The target is adenosylmethionine decarboxylase from a Candidatus Woesearchaeota archaeon, possibly a single domain of it.

Target sequence: MEGSHLVGYIQVGKGVDLSSVGAVRSMGKSVCGEAGFRVVSEHHYKFSKPDGITFCFILAESHMVVHTWPEERKLFFDVFSCHRRINSKKMLLILSRNFGGSVKKAAGMRY

Starting binder: MEESVEEIMRMRLEAMFEGVERQRPSRDRRAFLEILIATFRHQEDAAREHGLPPIAEAARELRETAEELLRRER

A model of the two together, with the target as the first chain:
């Protein structure tokens, strides 16, 4: 039995739309696809005072949650899997590439 | 390893408090917490089913914290 947990912040590039549900969904789906996760369901909430999104991707016995702070150009990610060990360096690269930014702080554990 | 779990917990708590404090309308603060409660419950259940008790306990503690914050929003 192996699992992974990875949390952190990405400082996101200037042209990335952190206020668009469609954009955040698209980027999150790309992360999941590149990492080999199958998205089973998803839900989100769009905030407006200030703008921001919380997007949750359910991956069977795993999840990825993304919180955006467009005014700070930052994104918090929380990736958890009970079922699959993920190389954390590889996952951070996938996240930074797909969200168009650089990881500023992260913590992780494999089981 | 243990430092990684502690840092994960710290970062998740910081993000939760920051997310709540950031939202101006009470309905947005409640929605944020409800999403977190559901997420932590999912993690708690999955971790328990896969024999990861310390992870399940951490998720439970975060869920209970979010639930307390939600009660204070009412």
């Amino acid at each position: 039995m192996e699992g992974s947990h990875l949390v952190g912040y990405i400082q996101v590039g200037k042209g990335v739309d952190l206020s668009s549900v469609g954009a955040v969904r698209s980027m999150g789906k790309s992360v999941c696809g590149e990492a080999g996760f199958r998205v089973v369901s998803e839900h989100h909430y769009k905030f407006s005072k200030p703008d921001g999104i919380t997007f949750c991707f359910i991956l069977a016995e795993s999840h990825m949650v993304v919180h955006t702070w467009p005014e700070e150009r930052k994104l918090f990610f929380d990736v958890f899997s009970c079922h699959r060990r993920i190389n954390s360096k590889k996952m951070l690269l996938i996240l930074s590439r797909n969200f168009g930014g650089s990881v500023k702080k992260a913590a992780g554990m494999r089981y | 390893m243990e430092e990684s779990v502690e840092e994960i917990m710290r970062m998740r708590l910081e993000a939760m408090f920051e997310g709540v404090e950031r939202q101006r309308p009470s309905r947005d603060r409640r929605a944020f917490l409800e999403i977190l409660i559901a997420t932590f419950r999912h993690q708690e259940d999955a971790a328990r089913e896969h024999g990861l008790p310390p992870i399940a306990e951490a998720a439970r503690e975060l869920r209970e914290t979010a639930e307390e914050l939600l009660r204070r929003e009412r």

Every structure and binding outcome described here was computed, not measured.

## Round 1: R22L, Q23K, D28S

Against the starting design, the first reference, these substitutions gave a large predicted loss. Binder R22, in helix 1, had lain against target P50 and W69, hydrogen-bonded to the D51 backbone and formed a salt bridge with E71. Binder Q23 and D28 had both touched target F47, with D28 also hydrogen-bonding to Y45. Leucine cannot replace arginine's polar interactions, but the variant could not be placed reliably, so the cause stayed open.

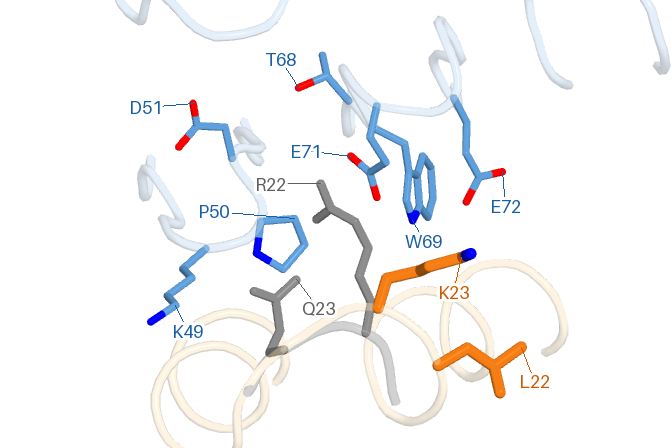
R22L and Q23K near target P50, W69 and E71, with old side chains gray, new ones orange and target residues blue. These views use one predicted model apiece and draw its polar contacts as dashes; only those that persist from model to model count as bonds in the text.

## Round 2: E7D, R22K, R24L

This variant ranked far lower and had no dependable binding mode. Binder E7 had only grazed target K105 and A107, while R24, in the loop after helix 1, had rested on target K49 and shared a backbone hydrogen bond with it. Keeping a positive charge at binder position 22 was not enough in this combination.

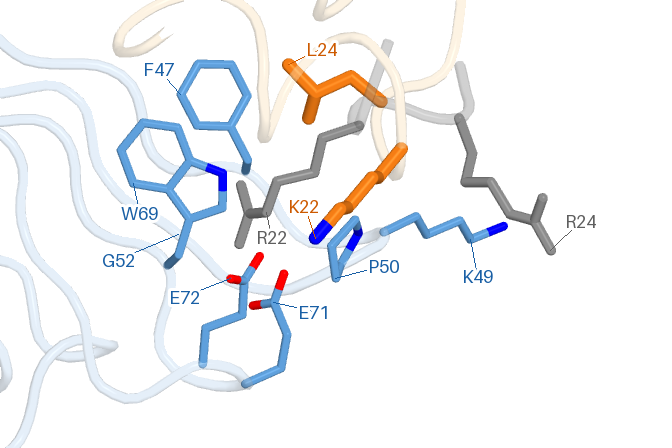
R22K and R24L, overlaid on the reference pose, near target K49, W69 and E71.

## Round 3: R12T, D28L, F32G

A large predicted loss followed, with the binder's placement unresolved. Binder R12 had reached across target strand residues H5 and V7 and paired with D78, and binder F32, in helix 2, had contacted target F47 and H67. The substitutions removed a positive charge, D28's hydrogen-bonding group and an aromatic ring together, and any could have mattered.

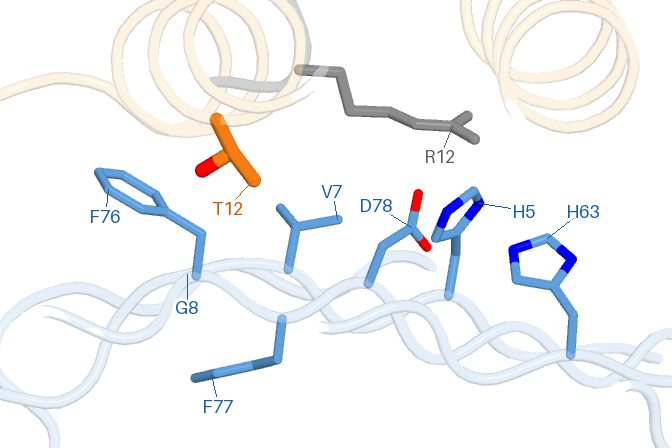
R12T beside target H5, V7 and D78.

## Round 4: V5D, R24L, P25L

The design ranked far below the reference, and no trustworthy complex emerged. Binder V5 had leaned on target M109, a nonpolar partner that would be expected to suit aspartate poorly. Binder R24 and P25 had both touched target K49, so that loop was another possible culprit.

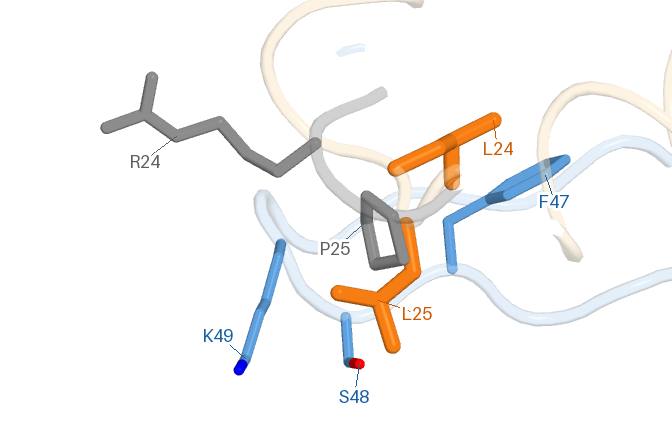
R24L and P25L, overlaid on the reference pose, near target F47, S48 and K49.

## Round 5: V5L, D28N

This pair produced a plain predicted loss. Binder L5 kept the contact with target M109. N28 still touched target F47, but gave up Y45 and hydrogen-bonded to the S48 backbone instead, while binder R24 and P25 lost hold of target K49. Aspartate may position the start of helix 2 better than its neutral amide does, although D28N was not tested alone.

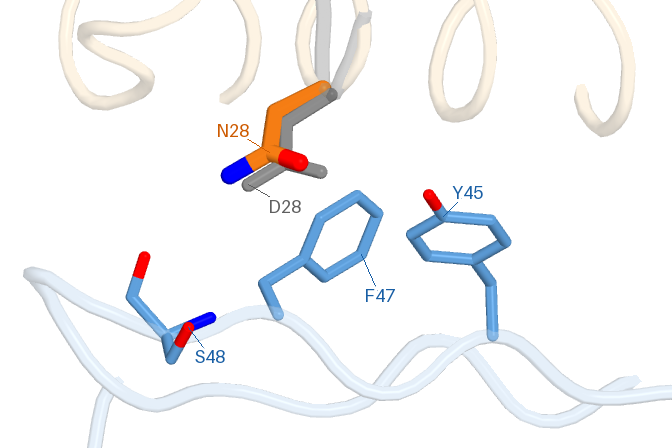
D28N among target Y45, F47 and S48.

## Round 6: E7F, R24F, H50D

These substitutions ranked far lower, leaving the pose uncertain. Phenylalanines replaced the peripheral binder E7 and the R24 that had touched target K49. Binder H50, in helix 2, had contacted target C82 and hydrogen-bonded to E61. Aspartate there would bring a negative charge toward that glutamate, a plausible but unproven contributor.

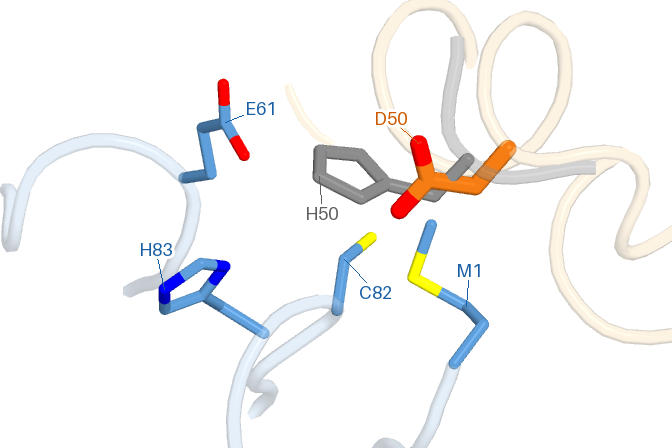
H50D, overlaid on the reference pose, near target E61 and C82.

## Round 7: R22W, Q23M, F32Q

The outcome was a large predicted loss, without a credible bound structure. Tryptophan could not reproduce binder R22's salt bridge to target E71. Binder Q23 and F32 had both met target F47, and glutamine at 32 offered no ring to lay against it. Their separate effects could not be distinguished.

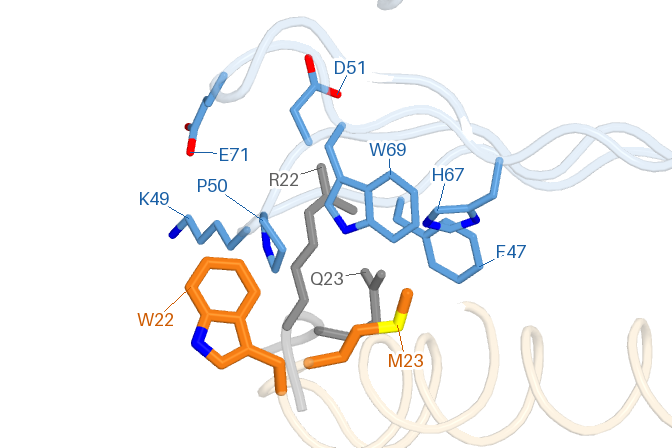
R22W and Q23M near target F47, W69 and E71.

## Round 8: H50I, L52D

This variant ranked about level with the reference and was not kept. Binder I50 lost the hydrogen bond to target E61 but contacted target M1, C82 and Y111. Binder loop residue L52 had rested on target C82 and Y111, whereas D52 only brushed Y111.

Elsewhere, binder E49 was no longer near the like-charged target E61, and the binder's N-terminus picked up target L6, A106 and G108. Gains and losses may have cancelled, and neither H50 nor L52 appeared indispensable.

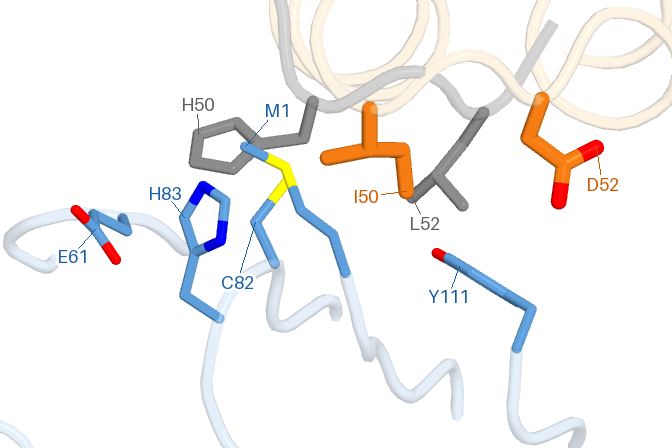
H50I and L52D near target M1, E61, C82 and Y111.

## Round 9: Q23R, Q43K

A large predicted loss accompanied these substitutions, and the binder found no convincing position. Binder Q23 had touched target F47, and Q43, in helix 2, had sat against target H63 and F80. Both neutral amides became cations. Lysine might be costly to bury against those strand residues, but Q23R could equally have been responsible.

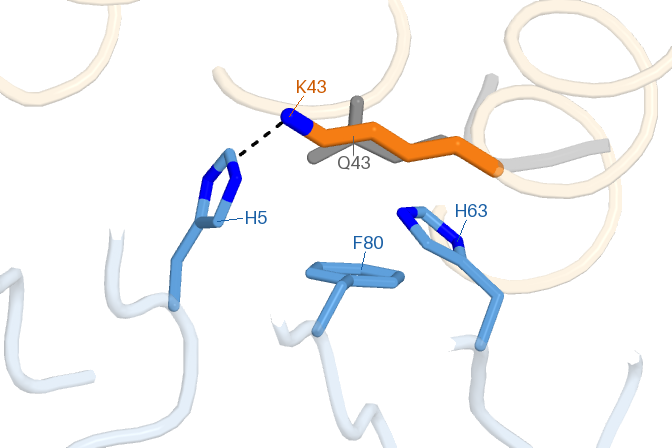
Q43K beside target H5, H63 and F80.

## Round 10: Q23M, D28Y, L52Y

The variant ranked far lower, with no reliable model of its contacts. Binder positions 23 and 28 had met target F47, and position 52 had met C82 and Y111. Tyrosine at 28 replaced the carboxylate that had bonded to target Y45, and either new ring could have caused crowding.

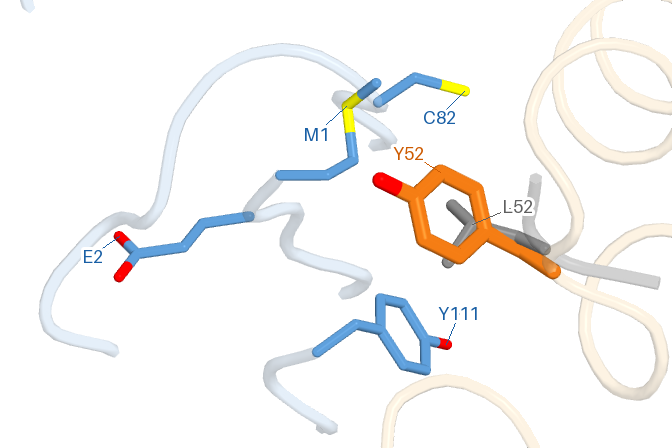
L52Y, overlaid on the reference pose, near target C82 and Y111.

## Round 11: E7S, M11S, D28P

This combination brought a large predicted loss and an undetermined pose. Binder E7 had made little contact, but M11, in helix 1, had spanned target V7, Y9, K105 and A106, a surface serine is probably too short to cover. Proline at binder position 28 also removed the group that had bonded to target Y45.

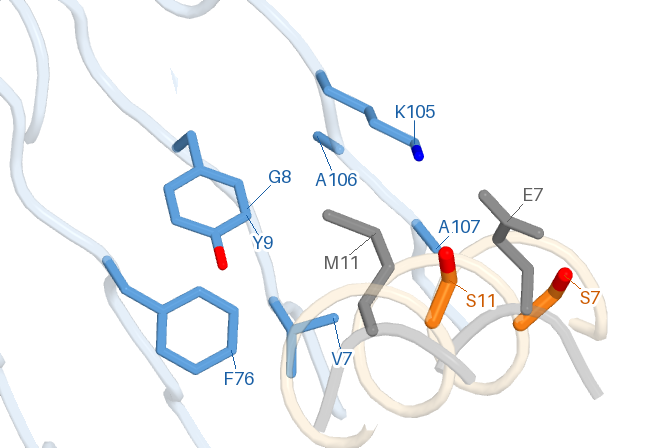
M11S and E7S, overlaid on the reference pose, near target V7, Y9, K105 and A106.

## Round 12: E18Q, I55W

The ranking was essentially unchanged, so the reference stayed. Binder E18 had contacted target Y9 and W69 and formed a salt bridge with K74, at the price of lying near E72. Q18 avoided that like-charge pairing but held only a hydrogen bond to K74. In helix 3, binder W55 kept target F80 and Y111 and added H5 and M109, and the binder's N-terminus again gained contacts. There was evidently room for a ring at 55, though no net benefit in this pair.

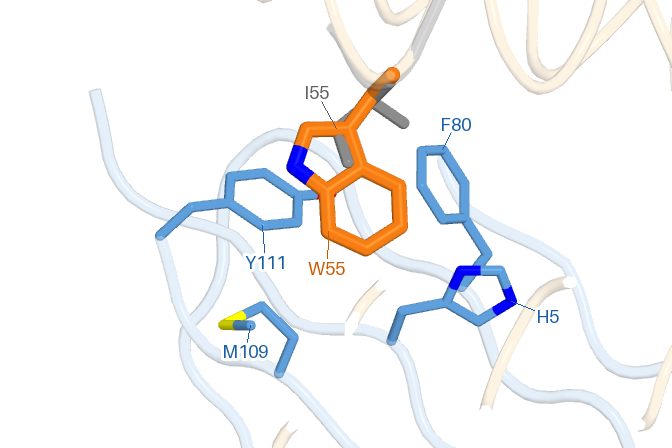
I55W against target H5, F80, M109 and Y111.

## Round 13: A15G, A46T, L52F

These substitutions ranked far lower. Binder A15 had sat against target F76, which G15 scarcely reached, and binder M11 and E18 lost their contacts with target Y9. Binder T46 engaged target E61, F80 and C82 more fully than alanine had, and F52 added target M1, E2 and G3. The added contacts did not rescue the design. Glycine may have loosened helix 1, or the larger residues may have shifted the binder.

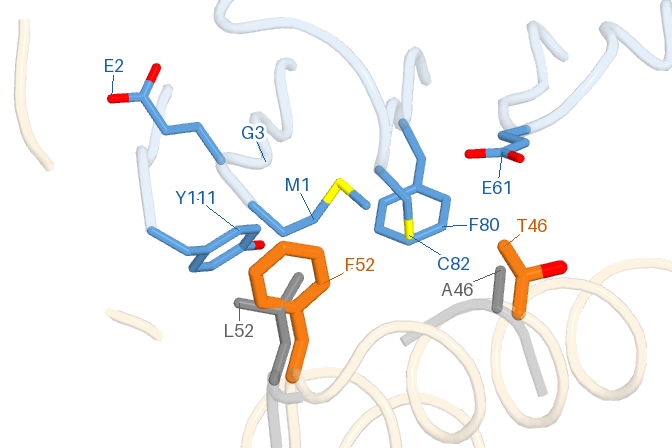
L52F and A46T near target M1, E61, F80, C82 and Y111.

## Round 14: S26P, R27G, H50D

The result was a large predicted loss, with no well-defined complex. At the start of helix 2, binder S26 had made no consistent target contact and R27 had only skimmed target Y45, but proline and glycine could have altered the backbone. H50D recurred from round 6. Since isoleucine had been tolerated there alongside L52D, repulsion from target E61 seemed likelier than a strict need for histidine.

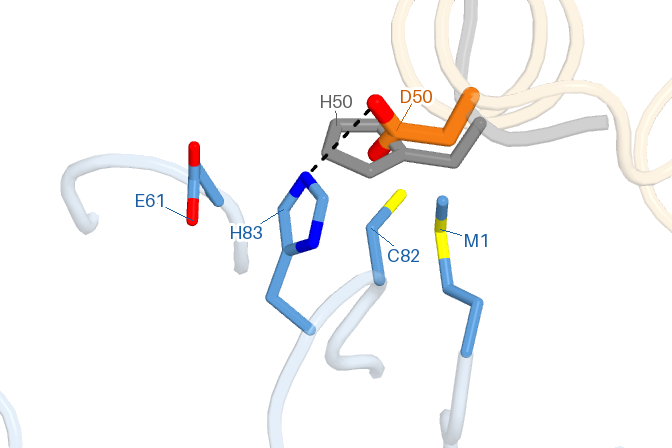
H50D near target M1, E61, C82 and H83.

## Round 15: A38M, E49R

This pair gave a plain predicted gain and became the reference. Binder A38, in helix 2, had made no lasting contact, whereas the longer M38 reached target H43 and C56. Binder R49 replaced a like-charge pairing with target E61 by a salt bridge. Both changes made chemical sense, and neither was isolated. The binder's N-terminus also engaged target L6 and G108, though similar contacts had appeared in rounds 8 and 12 without a gain.

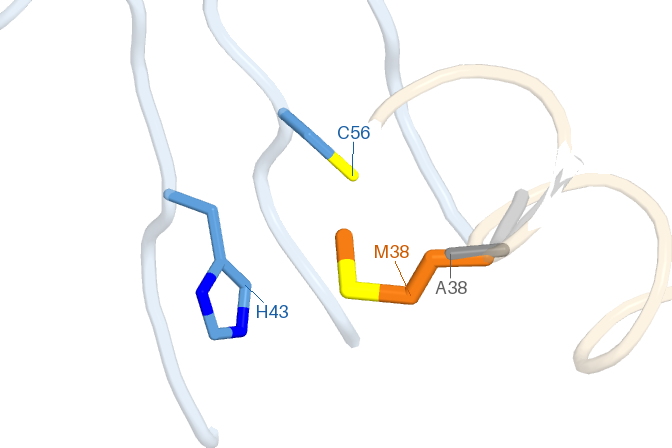
A38M beside target H43 and C56.

## Round 16: M1L, P25L, T39V

The variant ranked plainly higher than the round 15 design and replaced it as the reference. Binder L1 retained target L6 and A106 through G108 but lost S88. Binder V39 kept target C56 and V65 and added H63, and exchanging a hydroxyl for a methyl plausibly suited that largely nonpolar patch. Binder A46 also gained contact with target E61.

Binder L25 no longer touched target K49, and R24 lost its backbone bond to it. Those contacts therefore looked dispensable, and P25L alone probably did not explain round 4.

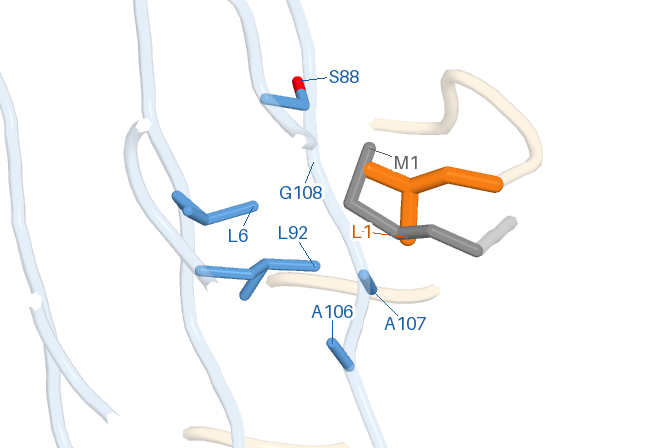
M1L near target L6, S88, A106, A107 and G108.

## Round 17: I8V, R12Q, F32H

A large predicted loss ruled this variant out. The shorter binder V8 lost target A107. Q12 exchanged the salt bridge with target D78 for a hydrogen bond and no longer reached H5 or V7. H32 kept target F47 and H67 and added a hydrogen bond to T54, while binder L36 lost H67 and R22 switched from target E71 to E72. As in round 3, R12 and F32 changed together, suggesting that at least one mattered without showing which.

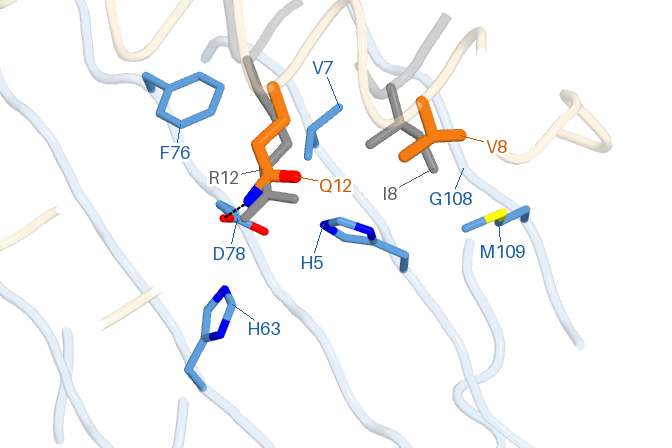
I8V and R12Q near target H5, V7, D78 and M109.

## Round 18: E3N, G19V, I55V

These substitutions ranked plainly higher than the round 16 reference and were kept. Binder E3 had formed a salt bridge with target R110, while N3 instead lay against A107 and hydrogen-bonded to the G108 backbone, as binder S4 lost its own bond there. Binder G19 had hardly reached target W69, but V19 contacted both W69 and H67, presumably filling space beside helix 1. Binder V55 preserved the contacts with target F80 and Y111, and R22 gained a salt bridge to target E72 while releasing D51. No single substitution could be credited.

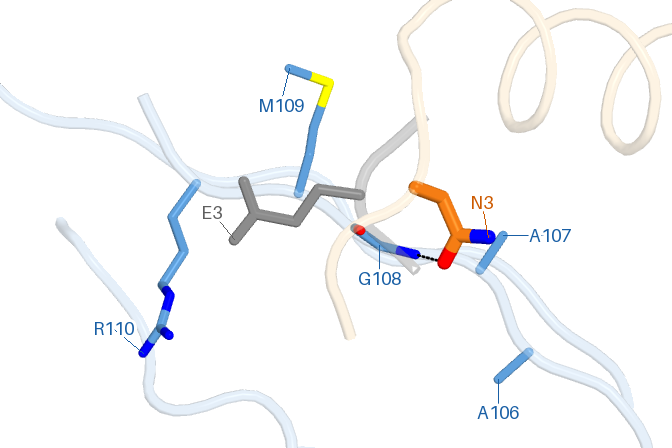
E3N alongside target A107, G108 and R110.

## The overall best design

The round 18 design ranked highest, far above the start, with a confidently predicted interface. It carried M1L, E3N, G19V, P25L, A38M, T39V, E49R and I55V.

Final binder: LENSVEEIMRMRLEAMFEVVERQRLSRDRRAFLEILIMVFRHQEDAARRHGLPPVAEAARELRETAEELLRRER

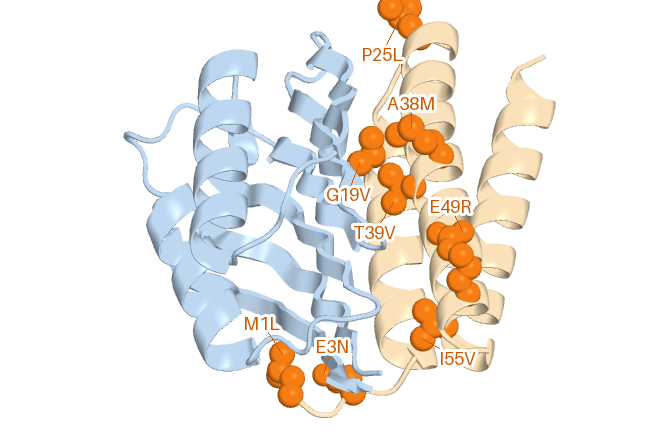
The whole final complex, with the target pale blue, the binder pale orange and side chains that differ from the start as orange spheres.

## What the predictions favor

The predictions favored nonpolar coverage of the target's strands, supported by well-placed charges, although no substitution was tested alone. On binder helix 1, that meant aliphatic bulk at 8 and 11 over target V7 and A107, alanine at 15 against F76, and valine at 19 against H67 and W69. Binder R12 paired with target D78, and R22 with E71 or E72. At the binder's N-terminus, L1, N3 and V5 followed the target strand from A106 to M109.

On helix 2, the favored set was D28 bonding to target Y45, F32 against F47, methionine at 38 reaching H43, valine at 39 over C56 and V65, neutral Q43 against H63 and F80, and arginine at 49 facing E61. Binder position 55 accommodated nonpolar residues of quite different sizes beside target F80 and Y111, and the loop's grip on target K49 was expendable.

Every variant that replaced binder R12, R22, Q23, R24, D28 or F32 ranked lower, so these are best left alone. The predictions also argued, tentatively, against acidic residues at binder positions 49 and 50 near target E61, aromatic rings at 52, and shrinking the side chains that helix 1 lays on the target.